Minibinder design against bacterial galactose oxidase

Target, bacterial galactose oxidase (possibly a single domain): MIIWGGYDSSGFLDTGGRYDSSGDTWASTSTTSVPVARCYHTAVWSGSEMIIWGGFDGSNYLDTGGNYYPGSDSWTATSTTDVPPGRIYHTAVWDDSDYMIVWGGLDSSDDLDSGGKYCPP

Starting binder: MSRIAFALAAFSSDNKEDLKRVKRIFERNLESFRENGGDFSPRIMRRMERALERQLKALEKAL

Here is the predicted structure of the unmutated complex.
């Protein structure tokens, strides 16, 4: 189980954890190349990596995200080529093959009736 | 009030009115996906619809 980001009394978070149920242990996720601290982002599991996308950092509706690889405890940024506009309250799924699909949500101006797809590297 | 102020209030509040507003947003996500998401394969369409339905169920339970 992997958790990442959110908001608490100290503000927006760029930290997370991996839970190993076999040992009942937690390990912190790396902050090297970590996505900017955010809440209301989505997280999906591709079978190989956790993909974080979108959300709000206190100032901006984000069109950025990250690929987290638990095997190496490392992050890479998601591409912004043809990226949908930044948003919160969107829905994300993994298509059990190649793509994270995102849809809906809102930004500062509009309810969004659009989405996109992202293929991790 | 800006959508930023609304979103922050909904996140930091255990307020049923804020949860109802969030539920309306996900209802709109489902409606708009059914109307405008027709370029996805039938399999992807079913996955997104199930995910949205699960989110709405969770919000209804919290209310």
């Amino acid at each position: 189980m992997i958790i990442w980001g959110g908001y608490d009394s100290s503000g927006f978070l760029d930290t997370g954890g991996r839970y190993d149920s076999s040992g009942d242990t937690w390990a912190s996720t790396s902050t090297t190349s970590v996505p900017v601290a955010r809440c209301y982002h989505t997280a999906v599991w591709s079978g190989s990596e956790m993909i974080i996308w979108g959300g709000f950092d206190g100032s901006n509706y984000l069109d950025t995200g990250g690929n987290y690889y638990p095997g190496s405890d490392s992050w890479t940024a998601t591409s912004t080529t043809d990226v949908p506009p930044g948003r919160i309250y969107h829905t994300a799924v993994w298509d059990d093959s190649d793509y994270m699909i995102v849809w809906g949500g809102l930004d500062s101006s509009d309810d969004l009736d659009s989405g996109g797809k992202y293929c991790p590297p | 009030m800006s959508r930023i102020a609304f979103a922050l209030a909904a996140f930091s509040s255990d307020n049923k009115e804020d949860l109802k507003r969030v539920k309306r947003i996900f209802e709109r996500n489902l409606e708009s996906f059914r109307e405008n998401g027709g370029d996805f394969s039938p399999r992807i369409m079913r996955r997104m619809e199930r995910a949205l339905e699960r989110q709405l169920k969770a919000l209804e339970k919290a209310l």

All structures and binding changes described here were predicted by computation, not observed experimentally.

Step 1. The binder received I4L, F11R and Q55S. I4 had touched target F56 and Y61, F11 had rested on target Y7, C39 and Y40, and Q55 had hydrogen-bonded to target T91. Predicted binding remained comparable, and the starting design stayed the running best. R11 hydrogen-bonded to the backbone of target Y7, while L4 and S55 held no lasting contact, suggesting that the lost interactions were minor or offset.

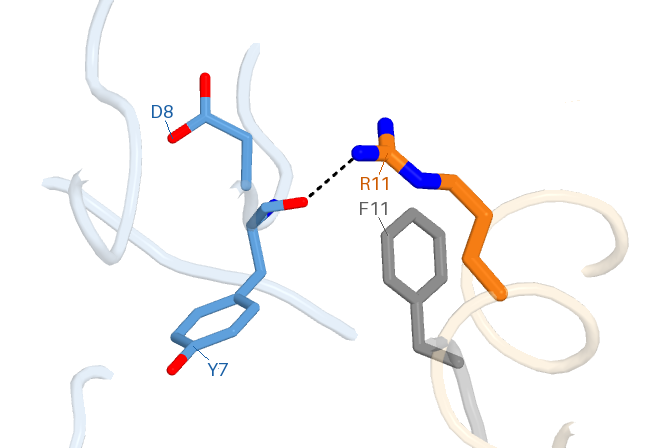
F11R near target Y7 and D8, with the old binder overlaid on the new pose (old side chain gray, new orange, target residues blue). Only one of the repeated predictions is pictured each time, with dashes for its possible hydrogen bonds; the discussion ignores those that don't recur across predictions.

Step 2. A7E, F40Y and R47K were combined. A7 had made a backbone hydrogen bond to target Y40, F40 had touched target I101 and W103, and R47 had formed a salt bridge with target D96. The variant was predicted to outperform the running best and took its place. E7 added contacts with target Y40, F56, Y61 and I88, including a hydrogen bond to Y61, while binder Y40 kept only I101. K47 retained the salt bridge, lay against target V93 and hydrogen-bonded to the W94 backbone. The added contacts probably helped, but no single replacement could be credited.

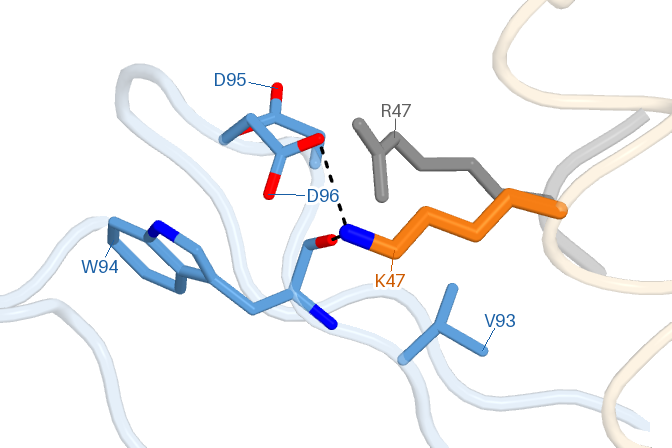
R47K beside target V93, W94, D95 and D96.

Step 3. I44Y, K47I and L52D altered helix 3, where I44 had touched target D95 and I101, K47 target V93, W94 and D96, and L52 target T91. Together they shifted predicted binding very unfavorably and were dropped. The binder moved, Y44 hydrogen-bonded to target D95 and D52 to T91, and I47 lacked the salt bridge. Losing that charge pair and putting a carboxylate at a leucine's packing site were both plausible costs.

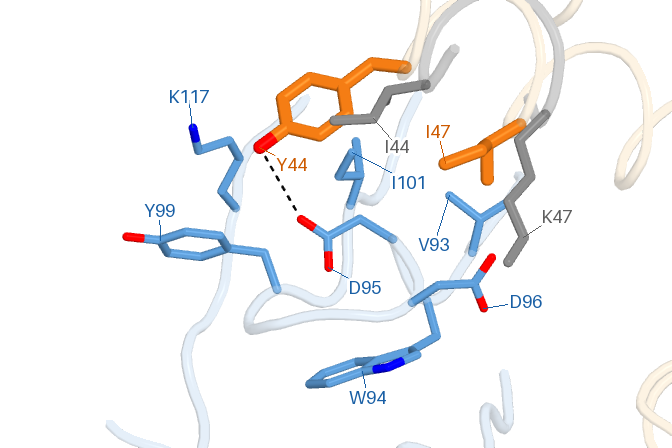
K47I and I44Y near target V93, D95, D96 and I101.

Step 4. The replacements were R3F, F33T and M48I. R3 had contacted target L106 to S108, F33 target W103, and M48 target T91, V93, I101 and W103. Modelled binding deteriorated sharply, and none was kept. In a shifted pose, F3 had no stable partner, T33 still met W103, and I48 reached only V93 and W103. Poorer coverage of the target's hydrophobic strand residues may have been responsible.

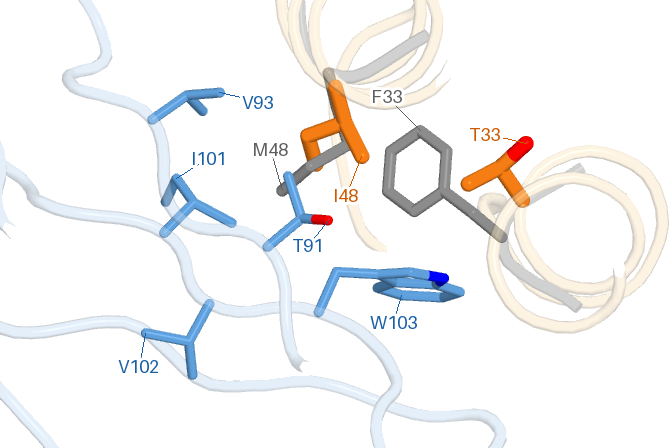
M48I and F33T near target T91, V93, I101 and W103.

Step 5. M1L changed the binder's first residue, which had made no lasting target contact. The variant matched the running best in predicted binding and was not adopted. The pose moved and L1 only grazed target I3, so the terminus seemed to contribute little.

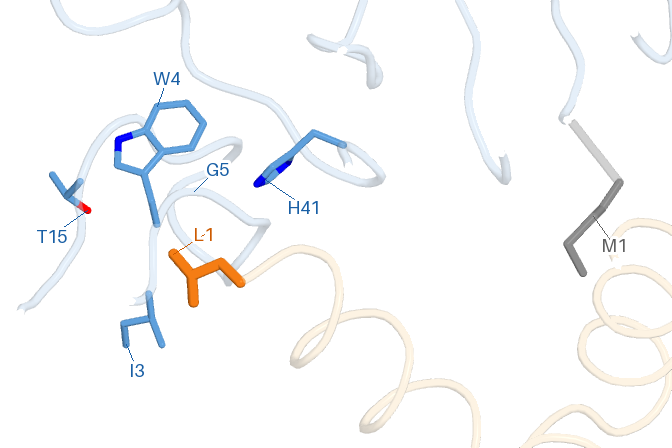
M1L near target I3, W4 and G5, with the old binder overlaid on the new pose.

Step 6. R28L, N29D and A51R came next. R28 had formed a salt bridge with target D111, N29 had hydrogen-bonded to the backbone of target Y89 and G105, and A51 had brushed target T91 and V93. The set lowered predicted binding greatly and was discarded. No reliable pose emerged, so contacts could not explain the loss. Chemically, leucine cannot pair with D111, and aspartate lacks asparagine's hydrogen-bond donor, though R51 may also have mattered.

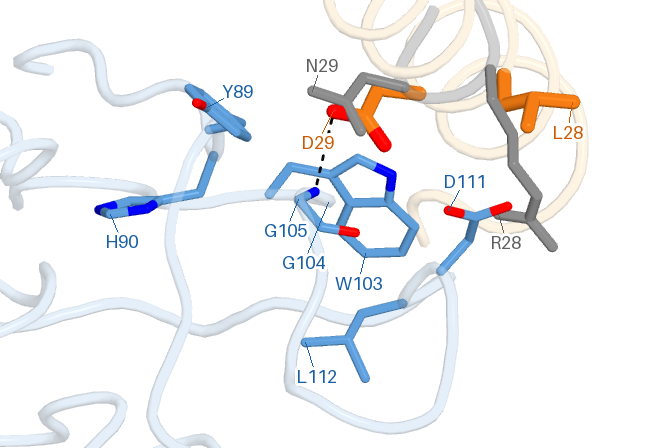
N29D and R28L with target Y89, G104, G105 and D111.

Step 7. S32V replaced a serine that had hydrogen-bonded to target W103 and touched target D113. Computed binding deteriorated, so serine stayed. V32 touched both residues without the hydrogen bond, which suggested that the hydroxyl was useful here.

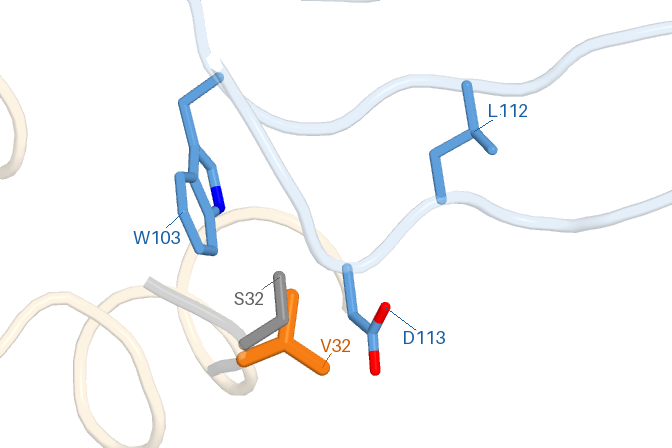
S32V beside target W103, L112 and D113.

Step 8. M48S changed the methionine lying across target T91, V93, I101 and W103. The running best was predicted to be by far the better binder and was retained. The variant could not be placed reliably on the target. A short polar side chain probably could not cover this largely nonpolar patch, consistent with isoleucine's reduced reach in step 4.

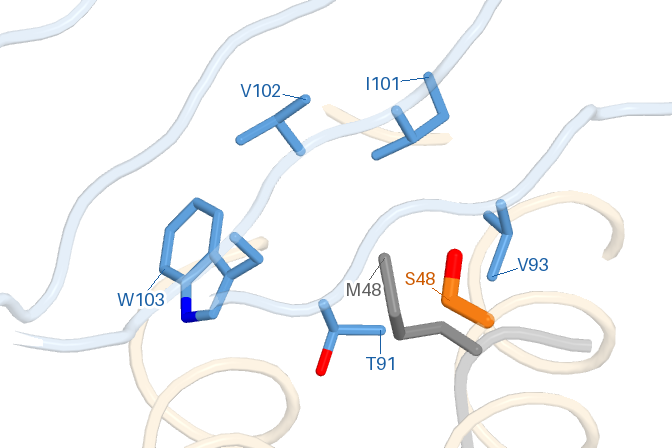
M48S with target T91, V93, I101 and W103.

Step 9. D18E lengthened a helix 2 residue that had no regular target partner. It left predicted binding where it was and was not kept. E18 only skimmed target Y89, apparently too lightly to matter.

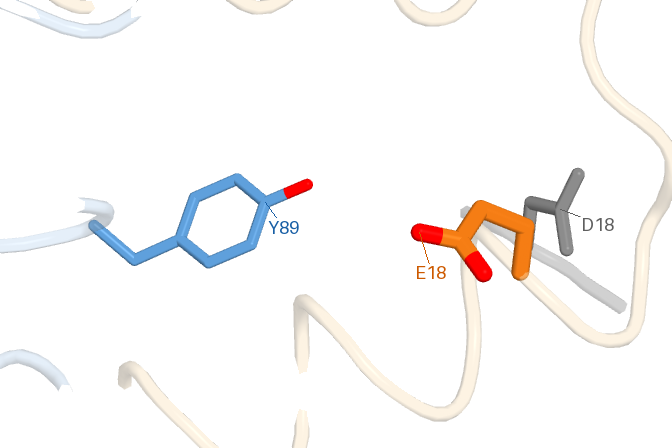
D18E near target Y89.

Step 10. L8F, F33L and R43A were tried together. L8 had touched target Y7, F33 had rested on target W103, and R43 had formed a salt bridge with target D96. Predicted binding fell steeply, and the set was dropped. The binder shifted, with F8 and A43 lacking stable contacts and L33 still on W103. As in step 4, losing the aromatic ring at position 33 may have hurt, but so may the other changes.

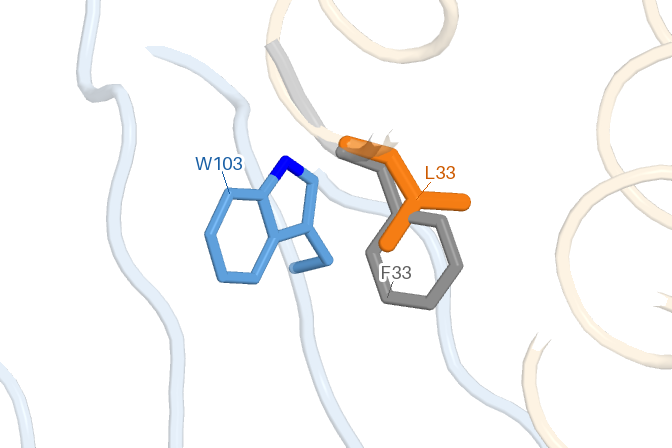
F33L beside target W103.

Step 11. The binder received R3F, E7I and K47R. R3 had contacted target L106 to S108, E7 target Y40, F56, Y61 and I88, and K47 target V93, W94 and D96. The running best was matched in modelled binding and stayed in place. F3 and I7 both met target Y89, I7 still touched target Y40, and R47 reproduced the lysine's contacts. This suggested that helix 1 was adaptable and that either positive residue could serve at 47.

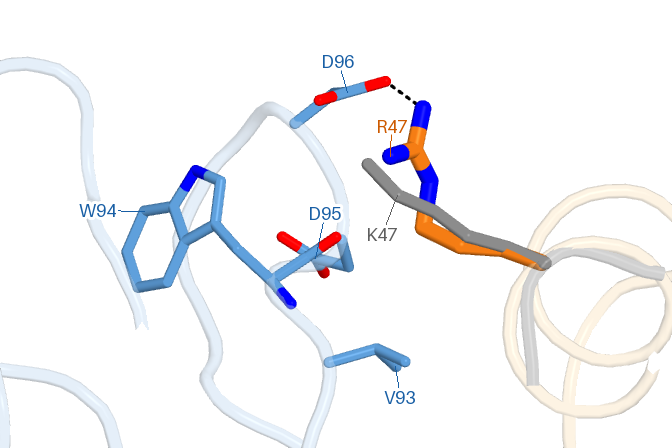
K47R beside target V93, W94, D95 and D96.

Step 12. I25V shortened a side chain resting on target Y89 and L106. It left computed binding about level, and isoleucine stayed. V25 sat against target G105 and L106, apparently preserving enough nonpolar contact.

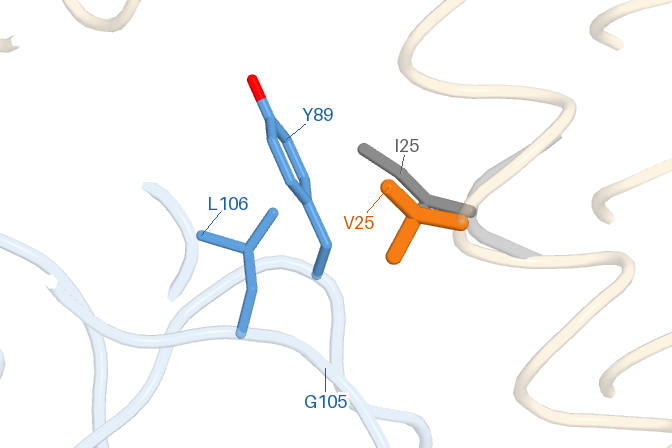
I25V near target Y89, G105 and L106.

Step 13. F33Y added a hydroxyl to the ring lying on target W103. Predicted binding improved, and this variant became the running best. Y33 remained on W103 as the pose adjusted. Binder N29 gained a hydrogen bond to target T91, and K47 settled against target W94 and D95, while binder Y40 and M48 left target I101 and F11 left target Y7. The hydroxyl showed no hydrogen bond to the target, so the benefit may have come from this repositioning.

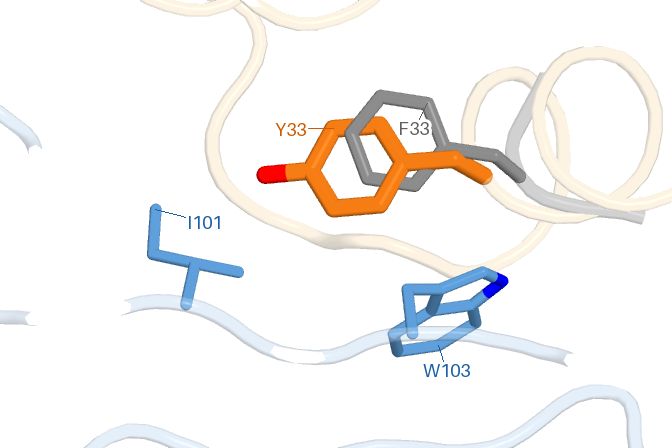
F33Y near target I101 and W103.

Step 14. R28H replaced the arginine paired with target D111. The running best was expected to bind far better and was kept. The pose changed and H28 scarcely reached D111. Histidine is shorter and mostly uncharged, so the missing salt bridge was the likely cause, in line with step 6.

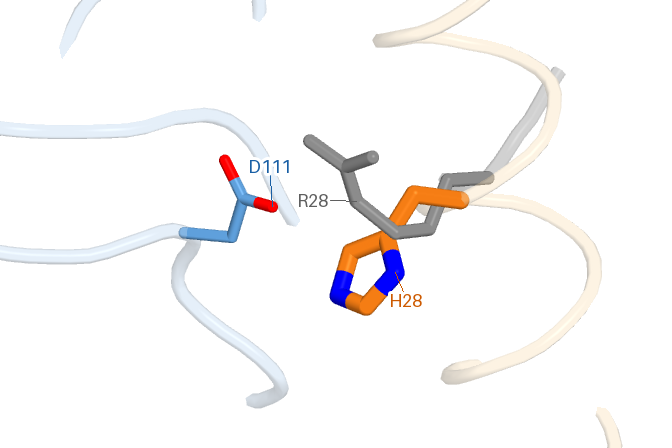
R28H near target D111.

Step 15. M1L was tried on the updated running best, where M1 again had no stable target contact. It left predicted binding essentially unchanged and was not adopted. Although the binder shifted, L1 found no partner, which probably explained the indifference.

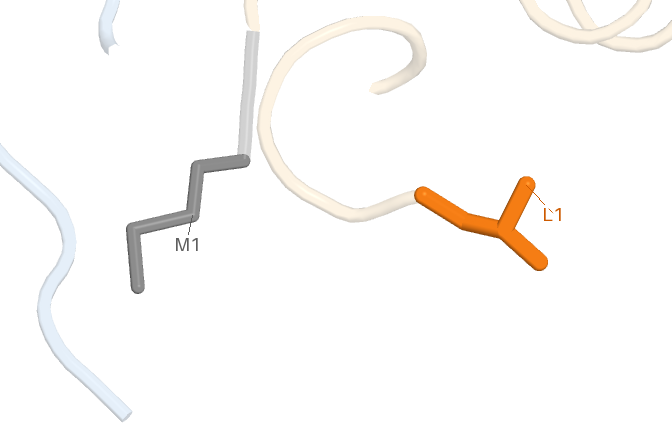
M1L with the old binder overlaid on the new pose and no target residue close enough to draw.

Step 16. F11V changed a binder loop residue that by then had no lasting target contact. Modelled binding remained comparable, and phenylalanine stayed. V11 made no regular contact in the shifted pose either, supporting the impression from step 1 that this ring was dispensable.

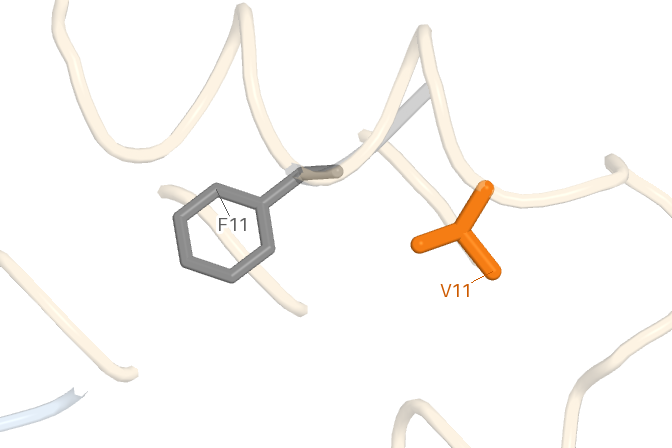
F11V with the old binder overlaid on the new pose and no target residue within drawing range.

Step 17. M1L, S2Y and A9P altered residues that had all lacked stable target contacts. The variant was predicted to match the running best and was not carried forward. As the pose moved, Y2 met target I2, W45 and P70, and P9 met target C39 and Y40, while L1 stayed free. The contacts did not explain the lack of gain, though proline may have disturbed helix 1.

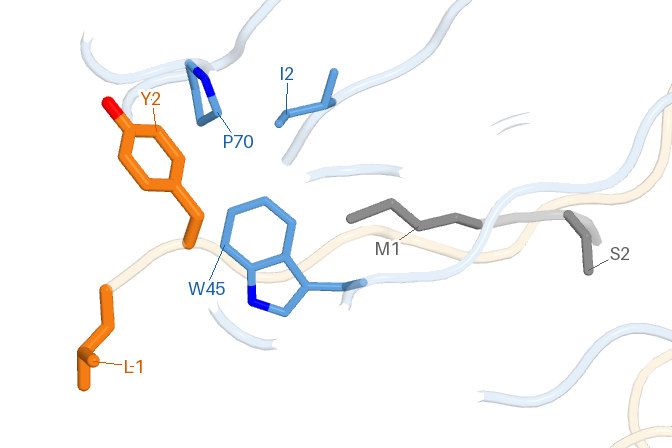
S2Y and M1L with target I2, W45 and P70, the old binder overlaid on the new pose.

Step 18. A9L, N29R and G37M were combined. A9 had lacked a regular partner, N29 had hydrogen-bonded to target T91 and the backbone of Y89 and G105, and G37 had grazed target W103. They shifted predicted binding very unfavorably and were dropped. R29 kept the backbone bonds but lost T91, M37 lay on W103, and L9 brushed target Y40. Binder Y33 gained hydrogen bonds, but I25 lost its packing against target Y89 and L106, as did R28 against D111. The bulky arginine may have displaced helix 2, although its effect was not isolated.

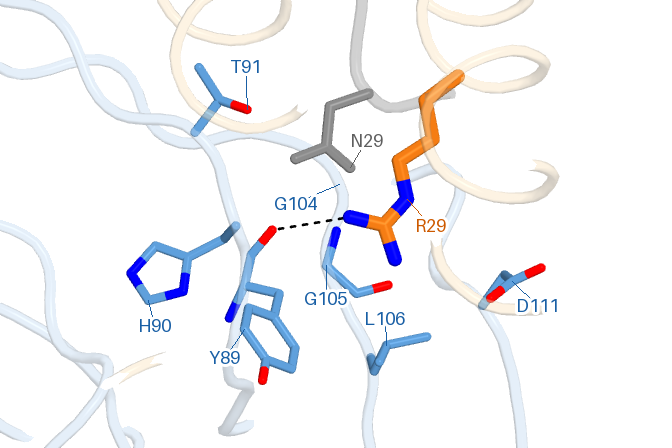
N29R near target Y89, T91, G105, L106 and D111.

The best design overall came from step 13 and carried A7E, F33Y, F40Y and R47K: MSRIAFELAAFSSDNKEDLKRVKRIFERNLESYRENGGDYSPRIMRKMERALERQLKALEKAL

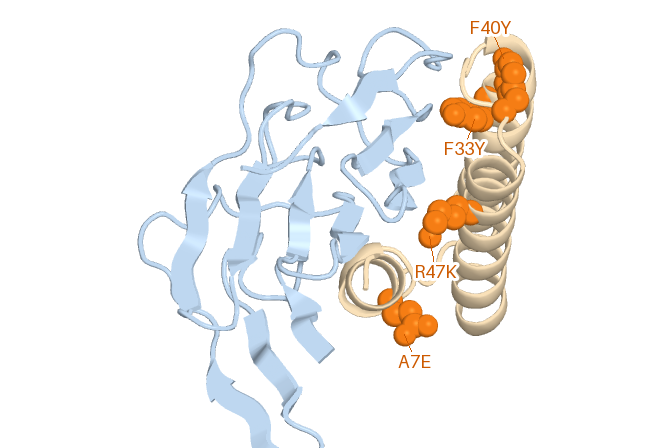
The final complex, with the target pale blue, the binder pale orange and side chains that differ from the start as orange spheres.

The predictions favored an interface carried by binder helices 2 and 3. Single replacements supported arginine at 28 for target D111, a hydrogen-bonding serine at 32 and tyrosine at 33 for target W103, and a long nonpolar methionine at 48 over target T91 and V93. Combined replacements pointed, less firmly, to asparagine at 29 for the target's Y89 and G105 backbone, and to lysine or arginine at 47 for target D96. Position 25 accepted isoleucine or valine, while positions 1, 11 and 18 tolerated the changes tried. The predictions argued against removing the salt bridges, losing the hydroxyl at 32 or placing a small polar residue at 48, and tentatively against a charged residue at 29 or a nonaromatic one at 33.